# Side-chain replacements in a minibinder against a CopC domain-containing protein

The target was a CopC domain-containing protein from Alphaproteobacteria.

Target sequence: MKNFGTFQKAIALAVGLSLSASLAMAHEGKMMTMPANGATVAANTKVMHLMFDAPMKITTVTMTDPRGKTMKVKGPAANQAVKVWEGQLPRLAAGAYKIDWRGMSPDGHAMNGTFGFNVGR

Starting binder sequence: SLDKLWRERFKVFVALWEKYLKLKKRLEAAKGDEKKEKELRKAIRKVQKKMAKVQEELAELQREIAEEENQ

This is the structural model for those sequences.
């Protein structure tokens, strides 16, 4: 067995390097999130992103904190179709967070999704 | 500022994401053409490596910003 620790780091790095794209690709390869689903980010992370292959009118984005409290994420209004939707985050306590979003594609189809991320110290 | 540098790197990441999407569309359109599919998969891998590098840079910048804020 070759350098087990080095091999594991290389595999994890390669997987992590494409992680956000592969989860966004679970929606037929048409969107990506930052943070990536399951990623750990710093407590001072100020923004989140939904990234699409076509302009989307985002109607709601909600965040559920580790205590189960929900809040709306502030970002571009629903009358603006955007390919990159940037949401403003409050100061985040450590723990697991969930994002739920809803929107409308350019051809009028309702769309939605869910992803989670963790906040570390 | 580190915030400005983060924003500049994020713009680079978005541009790479758009390039990745264009290559994915070309790969789907090339279905059945093995030579073209191989070329496009190689190009996609290169873009993914660049995206991963920029993503790592963004994470490092975020940690540096956090360190400044903890002073």
């Amino acid at each position: 067995m070759k350098n087990f620790g080095t091999f594991q780091k290389a595999i994890a790095l390669a997987v992590g390097l494409s992680l956000s794209a592969s989860l966004a690709m679970a929606h037929e390869g048409k969107m990506m999130t930052m943070p990536a689903n399951g990623a750990t980010v710093a407590a001072n992370t100020k923004v989140m992103h939904l990234m699409f292959d076509a302009p989307m009118k985002i109607t709601t984005v909600t965040m559920t904190d580790p205590r189960g409290k929900t809040m709306k994420v502030k970002g571009p209004a629903a009358n603006q179709a955007v390919k990159v939707w940037e949401g403003q985050l409050p100061r985040l306590a450590a723990g697991a967070y969930k994002i739920d979003w809803r929107g409308m594609s350019p051809d009028g189809h309702a769309m939605n999704g869910t992803f989670g991320f963790n906040v570390g110290r | 500022s580190l915030d400005k540098l983060w924003r500049e790197r994020f713009k680079v990441f978005v541009a790479l994401w758009e390039k990745y999407l264009k290559l994915k569309k070309r790969l789907e359109a090339a279905k059945g053409d093995e030579k073209k599919e191989k070329e496009l998969r190689k190009a996609i891998r290169k873009v993914q490596k660049k995206m991963a590098k920029v993503q790592e840079e963004l994470a490092e910048l975020q940690r540096e910003i956090a360190e400044e804020e903890n002073q």

All structures and changes in binding described here were predicted by computation, and none was checked by experiment.

## 1. Phe10Leu, Lys24Arg and Leu58Phe

The starting binder served as the first reference. On its first helix, Phe10 lay against target Met34, His49 and Val84, while Lys24 had no stable partner. Leu58, on the second helix, grazed target Met34.

Together, the replacements were computed to be strongly unfavorable and were dropped. The variant could not be placed reliably on the target. Losing the Phe10 ring was a plausible cause, although this variant did not isolate it.

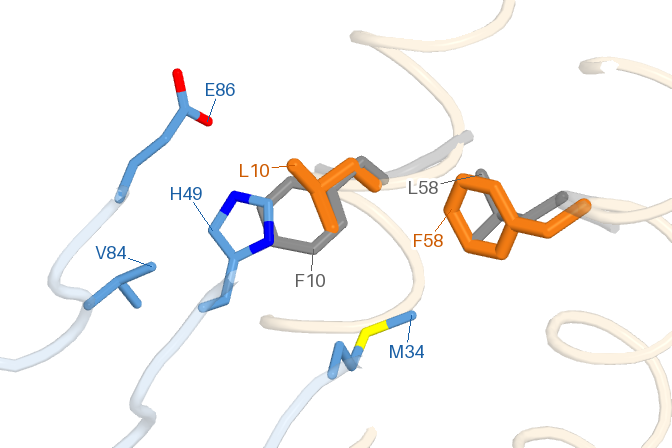
Phe10Leu and Leu58Phe, overlaid on the reference pose near target Met34, His49 and Val84, with old side chains in gray, new ones in orange and target residues in blue. These views use one predicted model apiece and draw its polar contacts as dashes; the text counts only contacts that most of the models share.

## 2. Ala52Trp and Leu58Trp

Both tryptophans went into the binder's second helix, where Ala52 made no lasting contact and Leu58 only just reached target Met34. This pair was computed to be highly unfavorable, and the reference stood. No dependable bound structure emerged. One or both bulky rings may have crowded the interface or disturbed the packing between the helices.

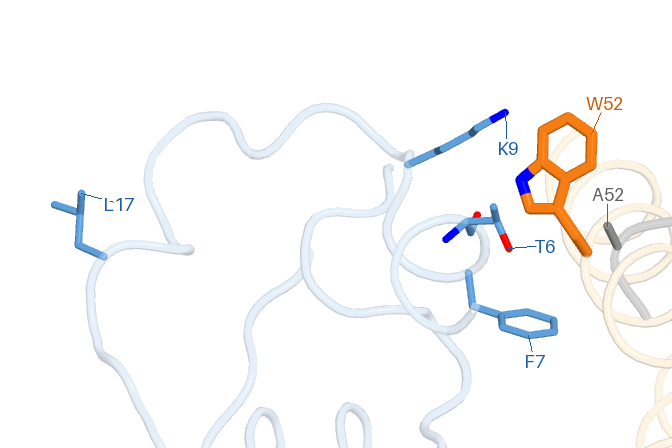
Ala52Trp, shown with target Thr6, Phe7, Lys9 and Leu17.

## 3. Trp17Phe

Trp17, on the binder's first helix, rested against target Met31, Met32 and Met51. Its replacement by phenylalanine was computed to be about neutral and was not kept.

Phe17 still met target Met32 and Met51 but no longer reached Met31, and binder Val14 lost touch with target Met51. Flexible methionine side chains fit well against aromatic faces, which may explain why a smaller ring sufficed.

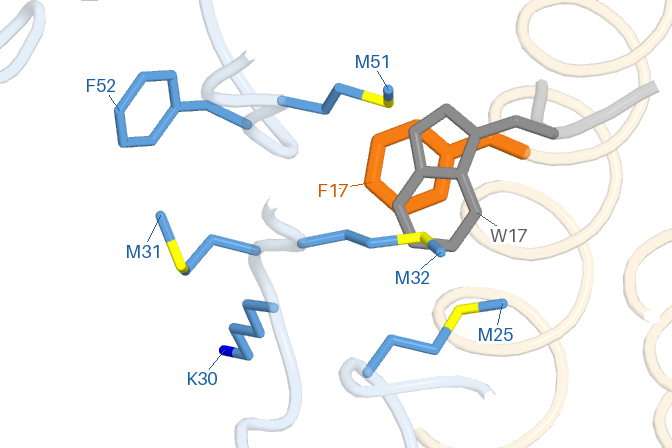
Trp17Phe among target Met31, Met32, Met51 and Phe52.

## 4. Trp17His and Tyr20Val

This variant altered binder Trp17, the partner of target Met31, Met32 and Met51, along with Tyr20, which had no regular contact. The result was computed to be strongly unfavorable, so neither replacement was retained.

There was no trustworthy pose to inspect. Histidine is smaller and more polar than phenylalanine and may have suited the methionines poorly, but a cost from Tyr20Val could not be excluded.

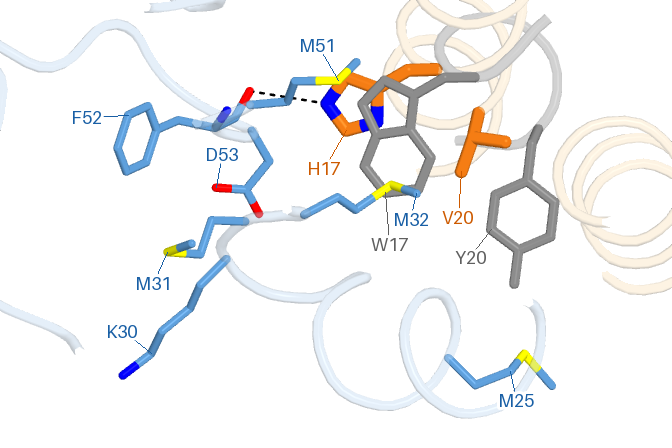
Trp17His and Tyr20Val with target Met31, Met32, Met51 and Asp53.

## 5. Phe13Leu, Gln55Val and Glu56Ala

Binder Phe13 touched target Met32, Met34 and Met51 from the first helix, whereas Gln55 and Glu56 on the second had no settled partners. The combination was computed to be strongly favorable, and all three replacements entered the reference.

Leu13 kept the same methionine neighbors, Val55 reached target Met34, and Ala56 remained unengaged. Binder Trp17 gained a hydrogen bond to the backbone of target Phe52, while binder Phe10 and Val14 lost contact with target Met34 and Met51, respectively. Compact hydrophobic side chains may have let the helices settle better against the methionines, though no single replacement could be credited.

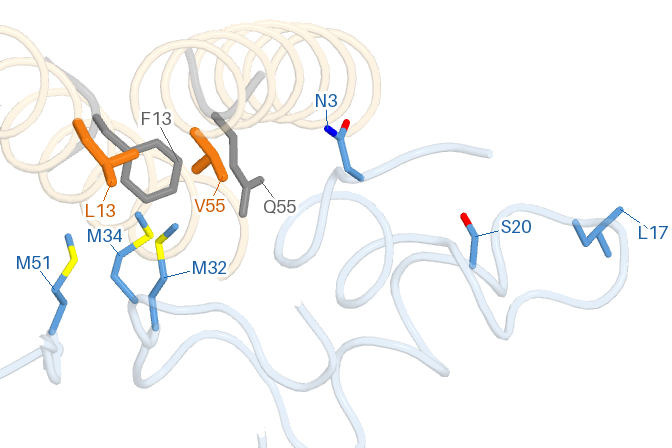
Phe13Leu and Gln55Val beside target Met32, Met34 and Met51.

## 6. Phe10Leu

In the new reference, binder Phe10 covered His49, Met51 and Val84 on the target's strands. Leucine at this position was computed to be very unfavorable, and phenylalanine stayed.

As in variant 1, no reliable pose was found, but here Phe10Leu alone was responsible. Leucine is also hydrophobic, so this patch probably needed the reach or flat face of the ring.

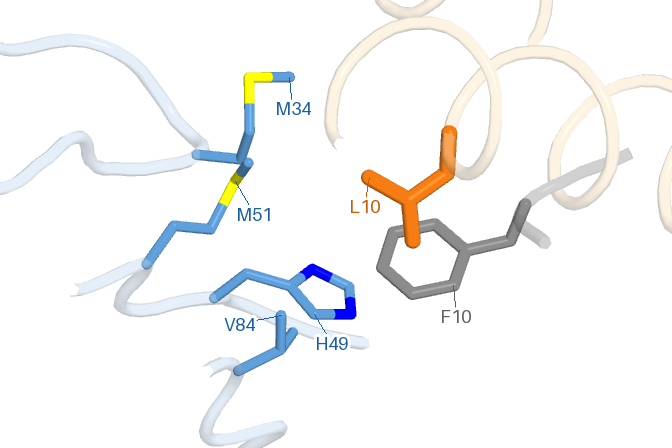
Phe10Leu with target Met34, His49, Met51 and Val84.

## 7. Trp17Phe, Lys42Arg and Ala52Lys

Binder Trp17 now contacted target Lys30, Met31, Met32, Met51 and Phe52, and hydrogen-bonded to the Phe52 backbone. Lys42 and Ala52, on the second helix, had no persistent contacts. Binding was computed to be essentially unchanged, and the reference was kept.

In a shifted pose, Phe17 lay against target Met25, Met31, Met32, Met51 and Phe52. Binder Lys52 met target Leu23, binder Met51 met target Met32, and Arg42 found no partner. The added packing may have offset the hydrogen bond that phenylalanine's ring cannot donate.

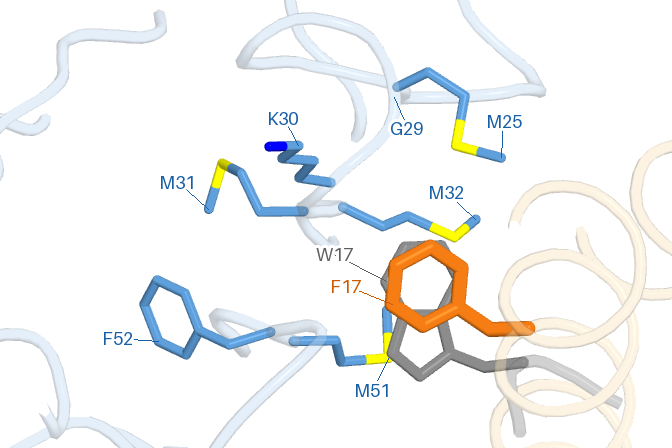
Trp17Phe with target Met25, Met31, Met32, Met51 and Phe52.

## 8. Phe10Leu, Leu13Asn and Ala66Leu

Binder Phe10 sat against target His49, Met51 and Val84, and Leu13 against target Met32, Met34 and Met51. Ala66, late in the second helix, brushed target Ala42 and Asn44.

Computed to be strongly unfavorable, the variant was discarded, and its placement was uncertain. Phe10Leu could have accounted for this by itself. A polar asparagine among methionines might have added to the penalty, but neither it nor Leu66 could be judged separately.

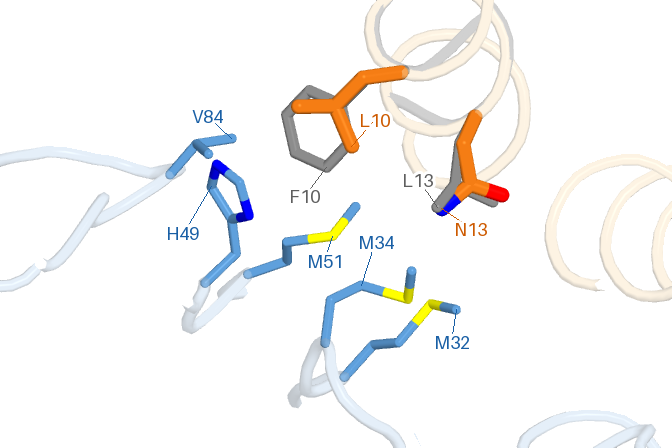
Phe10Leu and Leu13Asn, overlaid on the reference pose with target Met32, Met34, His49, Met51 and Val84.

## 9. Tyr20Phe and Leu21Thr

On the binder's first helix, Tyr20 skimmed target Gly29 and Leu21 leaned on target Asp53, both loop residues. The two replacements were computed to be favorable together and were carried forward.

Phe20 made fuller contact with Gly29, and Thr21 stayed against Asp53. Glycine leaves its backbone accessible to a ring, and a small polar threonine may be a better neighbor for aspartate than leucine is. Either effect could have produced the gain.

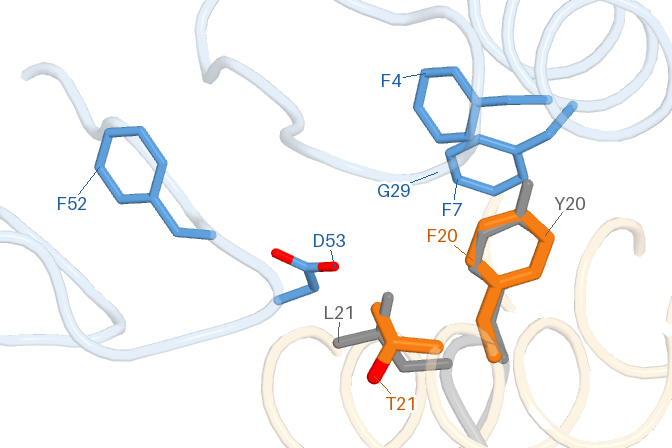
Tyr20Phe and Leu21Thr near target Gly29, Phe52 and Asp53.

## 10. Val14Ile

Binder Val14, on the first helix, touched target Val84. Lengthening it to isoleucine was computed to make little difference, so valine remained.

Ile14 reached target Met51 as well as Val84, but binder Phe10 lost target Met51 and binder Trp17 lost target Gly29. The extra carbon seemed to redistribute the packing without improving it.

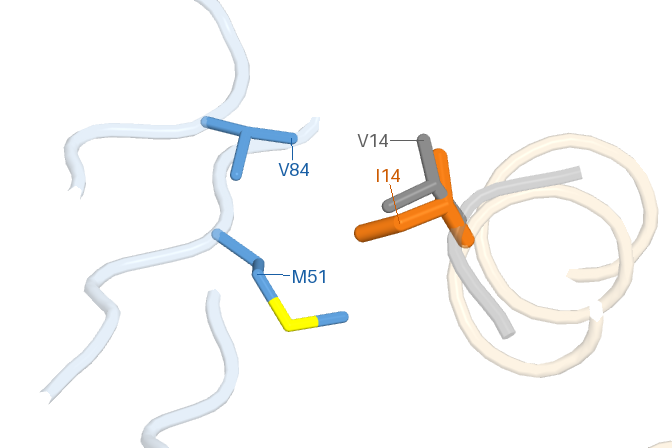
Val14Ile beside target Met51 and Val84.

## 11. Phe20Leu and Ala52Val

Binder Phe20 lay over target Gly29, while binder Ala52 lacked a consistent partner. This pair was computed to be roughly neutral and was not adopted.

The binder shifted, bringing Leu20 against target Met25 and taking Trp17 away from target Gly29. Val52 made no stable contact. One nonpolar contact apparently substituted for another, suggesting that position 20 did not strictly require a ring.

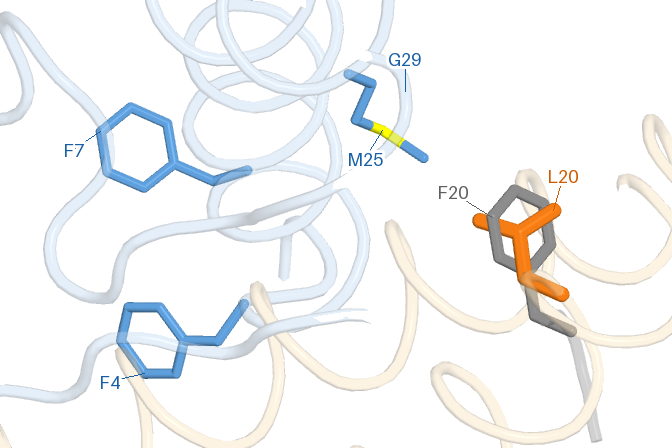
Phe20Leu with target Met25 and Gly29.

## 12. Trp17Ile and Gln48Trp

Binder Trp17 spanned target Gly29 through Met32, plus Met51 and Phe52, and held its backbone hydrogen bond. Gln48, on the second helix, had no steady partner. The variant was computed to be far less favorable than the reference and was set aside.

No convincing complex was modelled. Branched isoleucine probably could not replace a broad aromatic face, although the added bulk at position 48 may also have mattered.

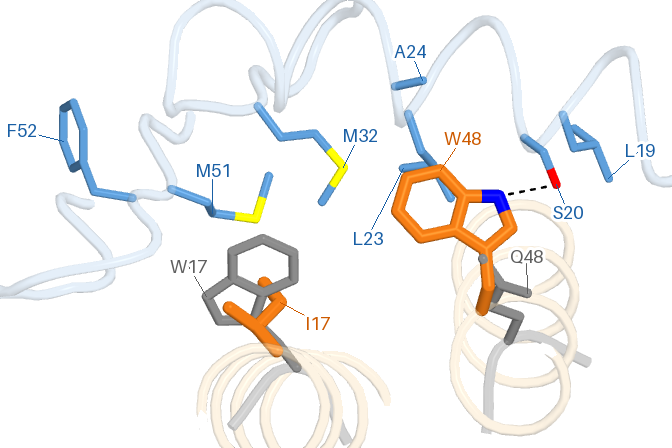
Trp17Ile and Gln48Trp with target Leu23, Met32, Met51 and Phe52.

## 13. Gln48Met and Asn70Thr

Neither Gln48 nor Asn70, both on the binder's second helix, engaged the target consistently. Replacing them was computed to be about neutral, leaving the reference as it was.

Met48 touched target His27, while Thr70 stayed free. Binder Trp17 also picked up target Ala26, and binder Ala52 picked up target Leu23. The contacts did not explain why these additions brought no predicted benefit.

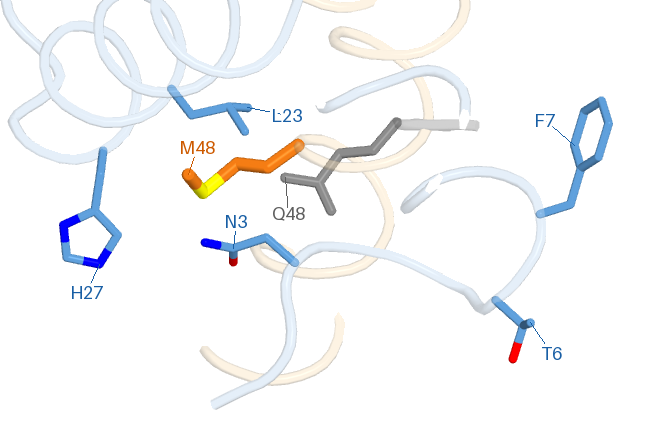
Gln48Met near target Leu23 and His27.

## 14. Trp17Phe

This replacement recurred in a reference where binder Trp17 contacted target Gly29 through Met32, Met51 and Phe52, with a hydrogen bond to the last. Its effect was again computed to be negligible, and tryptophan was retained.

Phe17 kept target Met31, Met32, Met51 and Phe52 but gave up the loop contacts and the hydrogen bond. Binder Val55 also lost target Met34. Together with variants 3 and 7, this suggested that aromatic packing mattered more here than the hydrogen bond.

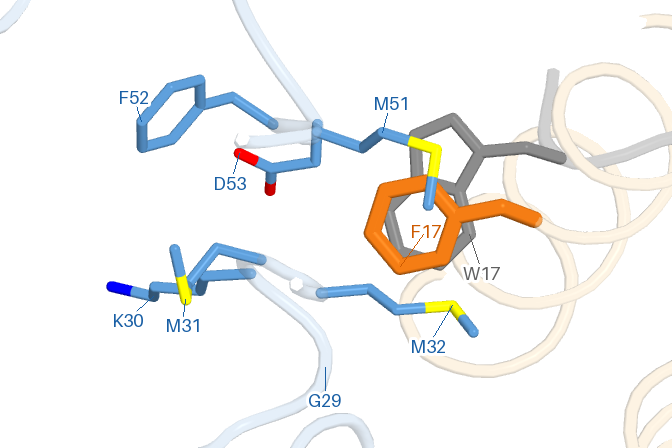
Trp17Phe with target Gly29 through Met32, Met51 and Phe52.

## 15. Arg7Gly

Arg7, early in the binder's first helix, formed a salt bridge with target Glu86. Glycine in its place was computed to be unfavorable and was not kept.

Gly7 had no lasting contact with the target. Loss of the charge pair was the simplest explanation, though glycine's flexibility may also have weakened the helix.

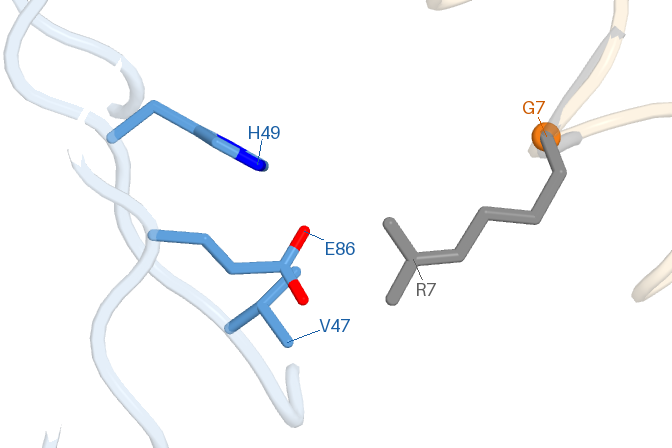
Arg7Gly with target Val47, His49 and Glu86.

## 16. Val55Trp and Gln62Asn

On the binder's second helix, Val55 rested on target Met34 and Gln62 hydrogen-bonded to target Asn44. The two replacements were computed to be strongly unfavorable as a pair, and the reference held.

Trp55 spread across target Met32, Met34 and Ala36 in a shifted pose, and binder Phe10 regained target Met34. Asn62, however, scarcely reached Asn44. The shorter amide may have cost the hydrogen bond, or the large ring may have displaced the helix. In either case, broader packing did not bring better predicted binding.

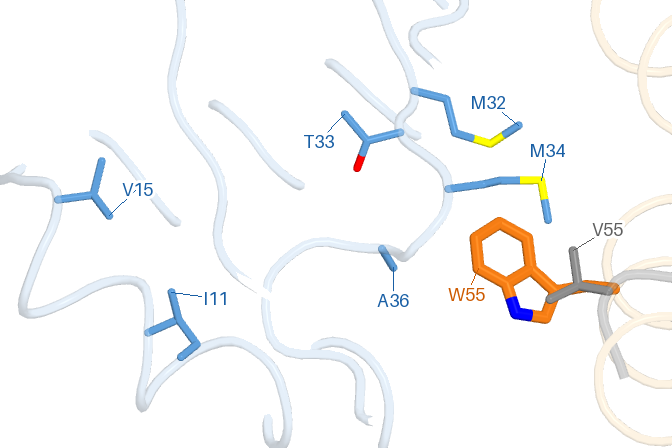
Val55Trp against target Met32, Thr33, Met34 and Ala36.

## 17. Trp17His, Lys24Asn and Ala52Phe

Binder Trp17 occupied the patch formed by target Gly29 through Met32, Met51 and Phe52. Binder Lys24 lightly touched target Glu28 and Gly29, and binder Ala52 had no fixed partner. This set was computed to be highly unfavorable and was dropped.

The pose moved, and His17 retained only target Met32, Met51 and Phe52, without the hydrogen bond. Neither of the other new side chains engaged the target. As in variant 4, a small polar ring seemed a poor match, but the accompanying replacements left that uncertain.

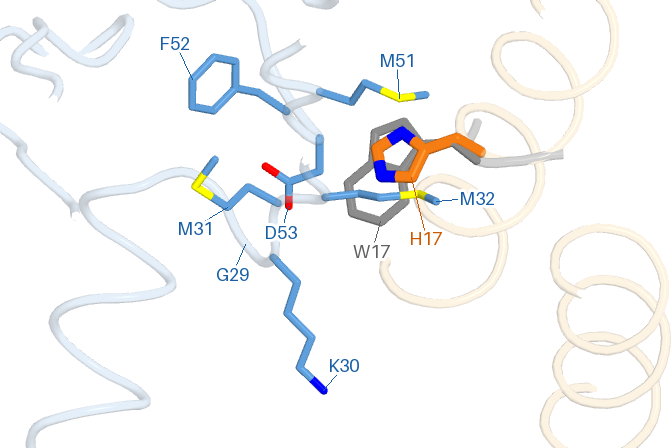
Trp17His with target Gly29 through Met32, Met51 and Phe52.

## 18. Trp17Glu

Here binder Trp17 was replaced alone, at its site against target Gly29 through Met32, Met51 and Phe52. Glutamate was computed to be unfavorable, so tryptophan stayed.

The binder adopted a different pose, in which Glu17 touched only target Met32. A charged carboxylate is costly to bury among methionines, which probably discouraged the earlier arrangement.

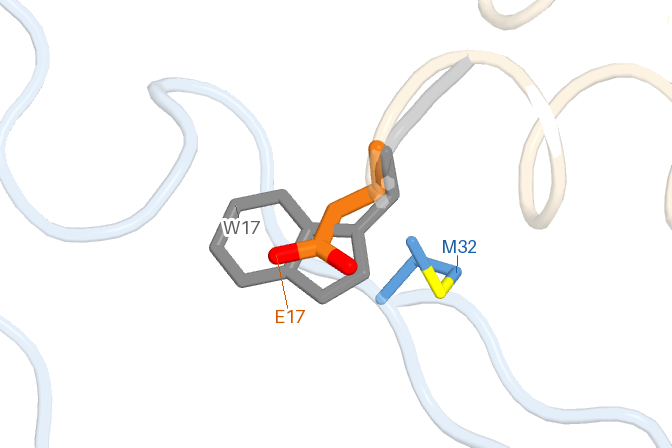
Trp17Glu beside target Met32, with the earlier binder overlaid on the new pose.

## 19. Lys24Trp

Lys24, on the binder's first helix, made only glancing contact with Glu28 and Gly29 in a target loop. Tryptophan there was computed to be favorable, and this variant became the reference.

Trp24 lay against both loop residues. In addition, binder Lys25 hydrogen-bonded to the backbone of target Asp53, and the binder's own Glu28 formed a salt bridge with target Lys30. The broad ring may have steadied this part of the helix against the loop, helping its polar neighbors pair up.

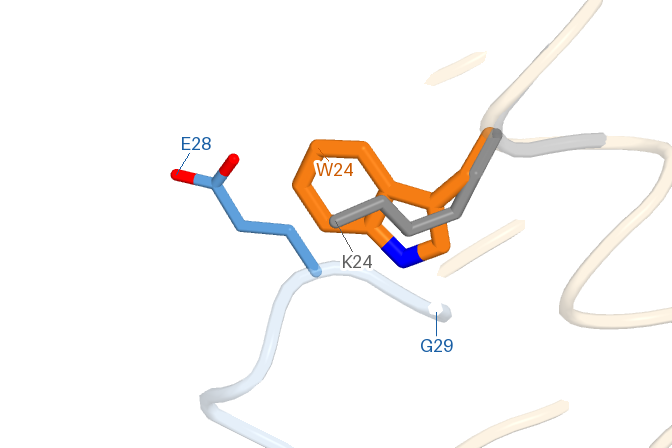
Lys24Trp beside target Glu28 and Gly29, with the earlier binder overlaid on the new pose.

## The resulting design

Variant 19 was the best overall, carrying Phe13Leu, Tyr20Phe, Leu21Thr, Lys24Trp, Gln55Val and Glu56Ala. It was computed to be far more favorable than the starting binder, and its interface was predicted with confidence.

Final binder sequence: SLDKLWRERFKVLVALWEKFTKLWKRLEAAKGDEKKEKELRKAIRKVQKKMAKVVAELAELQREIAEEENQ

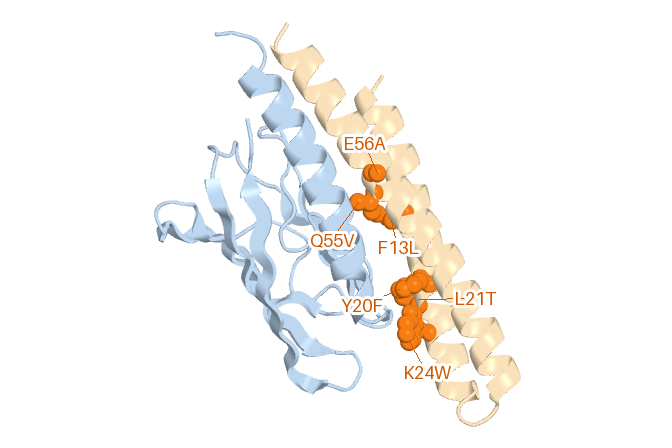
The whole final complex, with the target in pale blue, the binder in pale orange and side chains that differ from the start as orange spheres.

## What the predictions favored

The predictions favored aromatic side chains at binder positions 10 and 17, set against the target's methionine-rich strands. Phe10 covered target His49, Met51 and Val84, and leucine could not stand in for it. Position 17 accepted tryptophan or phenylalanine against target Met31, Met32, Met51 and Phe52. Compact hydrophobic residues suited the nearby sites: valine or isoleucine at 14, and Leu13 and Val55 against target Met34, although those two arrived together with Ala56.

Toward the target's loops, the predictions favored Trp24 against target Glu28 and Gly29, and Phe20 with Thr21 as a pair. Polar contacts bordered the hydrophobic center. Binder Arg7 paired with target Glu86, binder Gln62 and Glu69 bonded to target Asn44, and Glu69 also paired with target Lys46. Binder Lys25 and Glu28 engaged target Asp53 and Lys30, respectively. Of these polar residues, only Arg7 was tested alone.

The clearest things to avoid were leucine at 10, glutamate at 17 and glycine at 7. Histidine or isoleucine at 17, asparagine at 13 or 62, and large aromatics at 48, 52, 55 or 58 appeared only in unfavorable combinations, so they were suspect without being individually implicated. Extra contacts often brought no predicted gain, and the favorable variants all preserved the two aromatic anchors while adjusting the fit around them.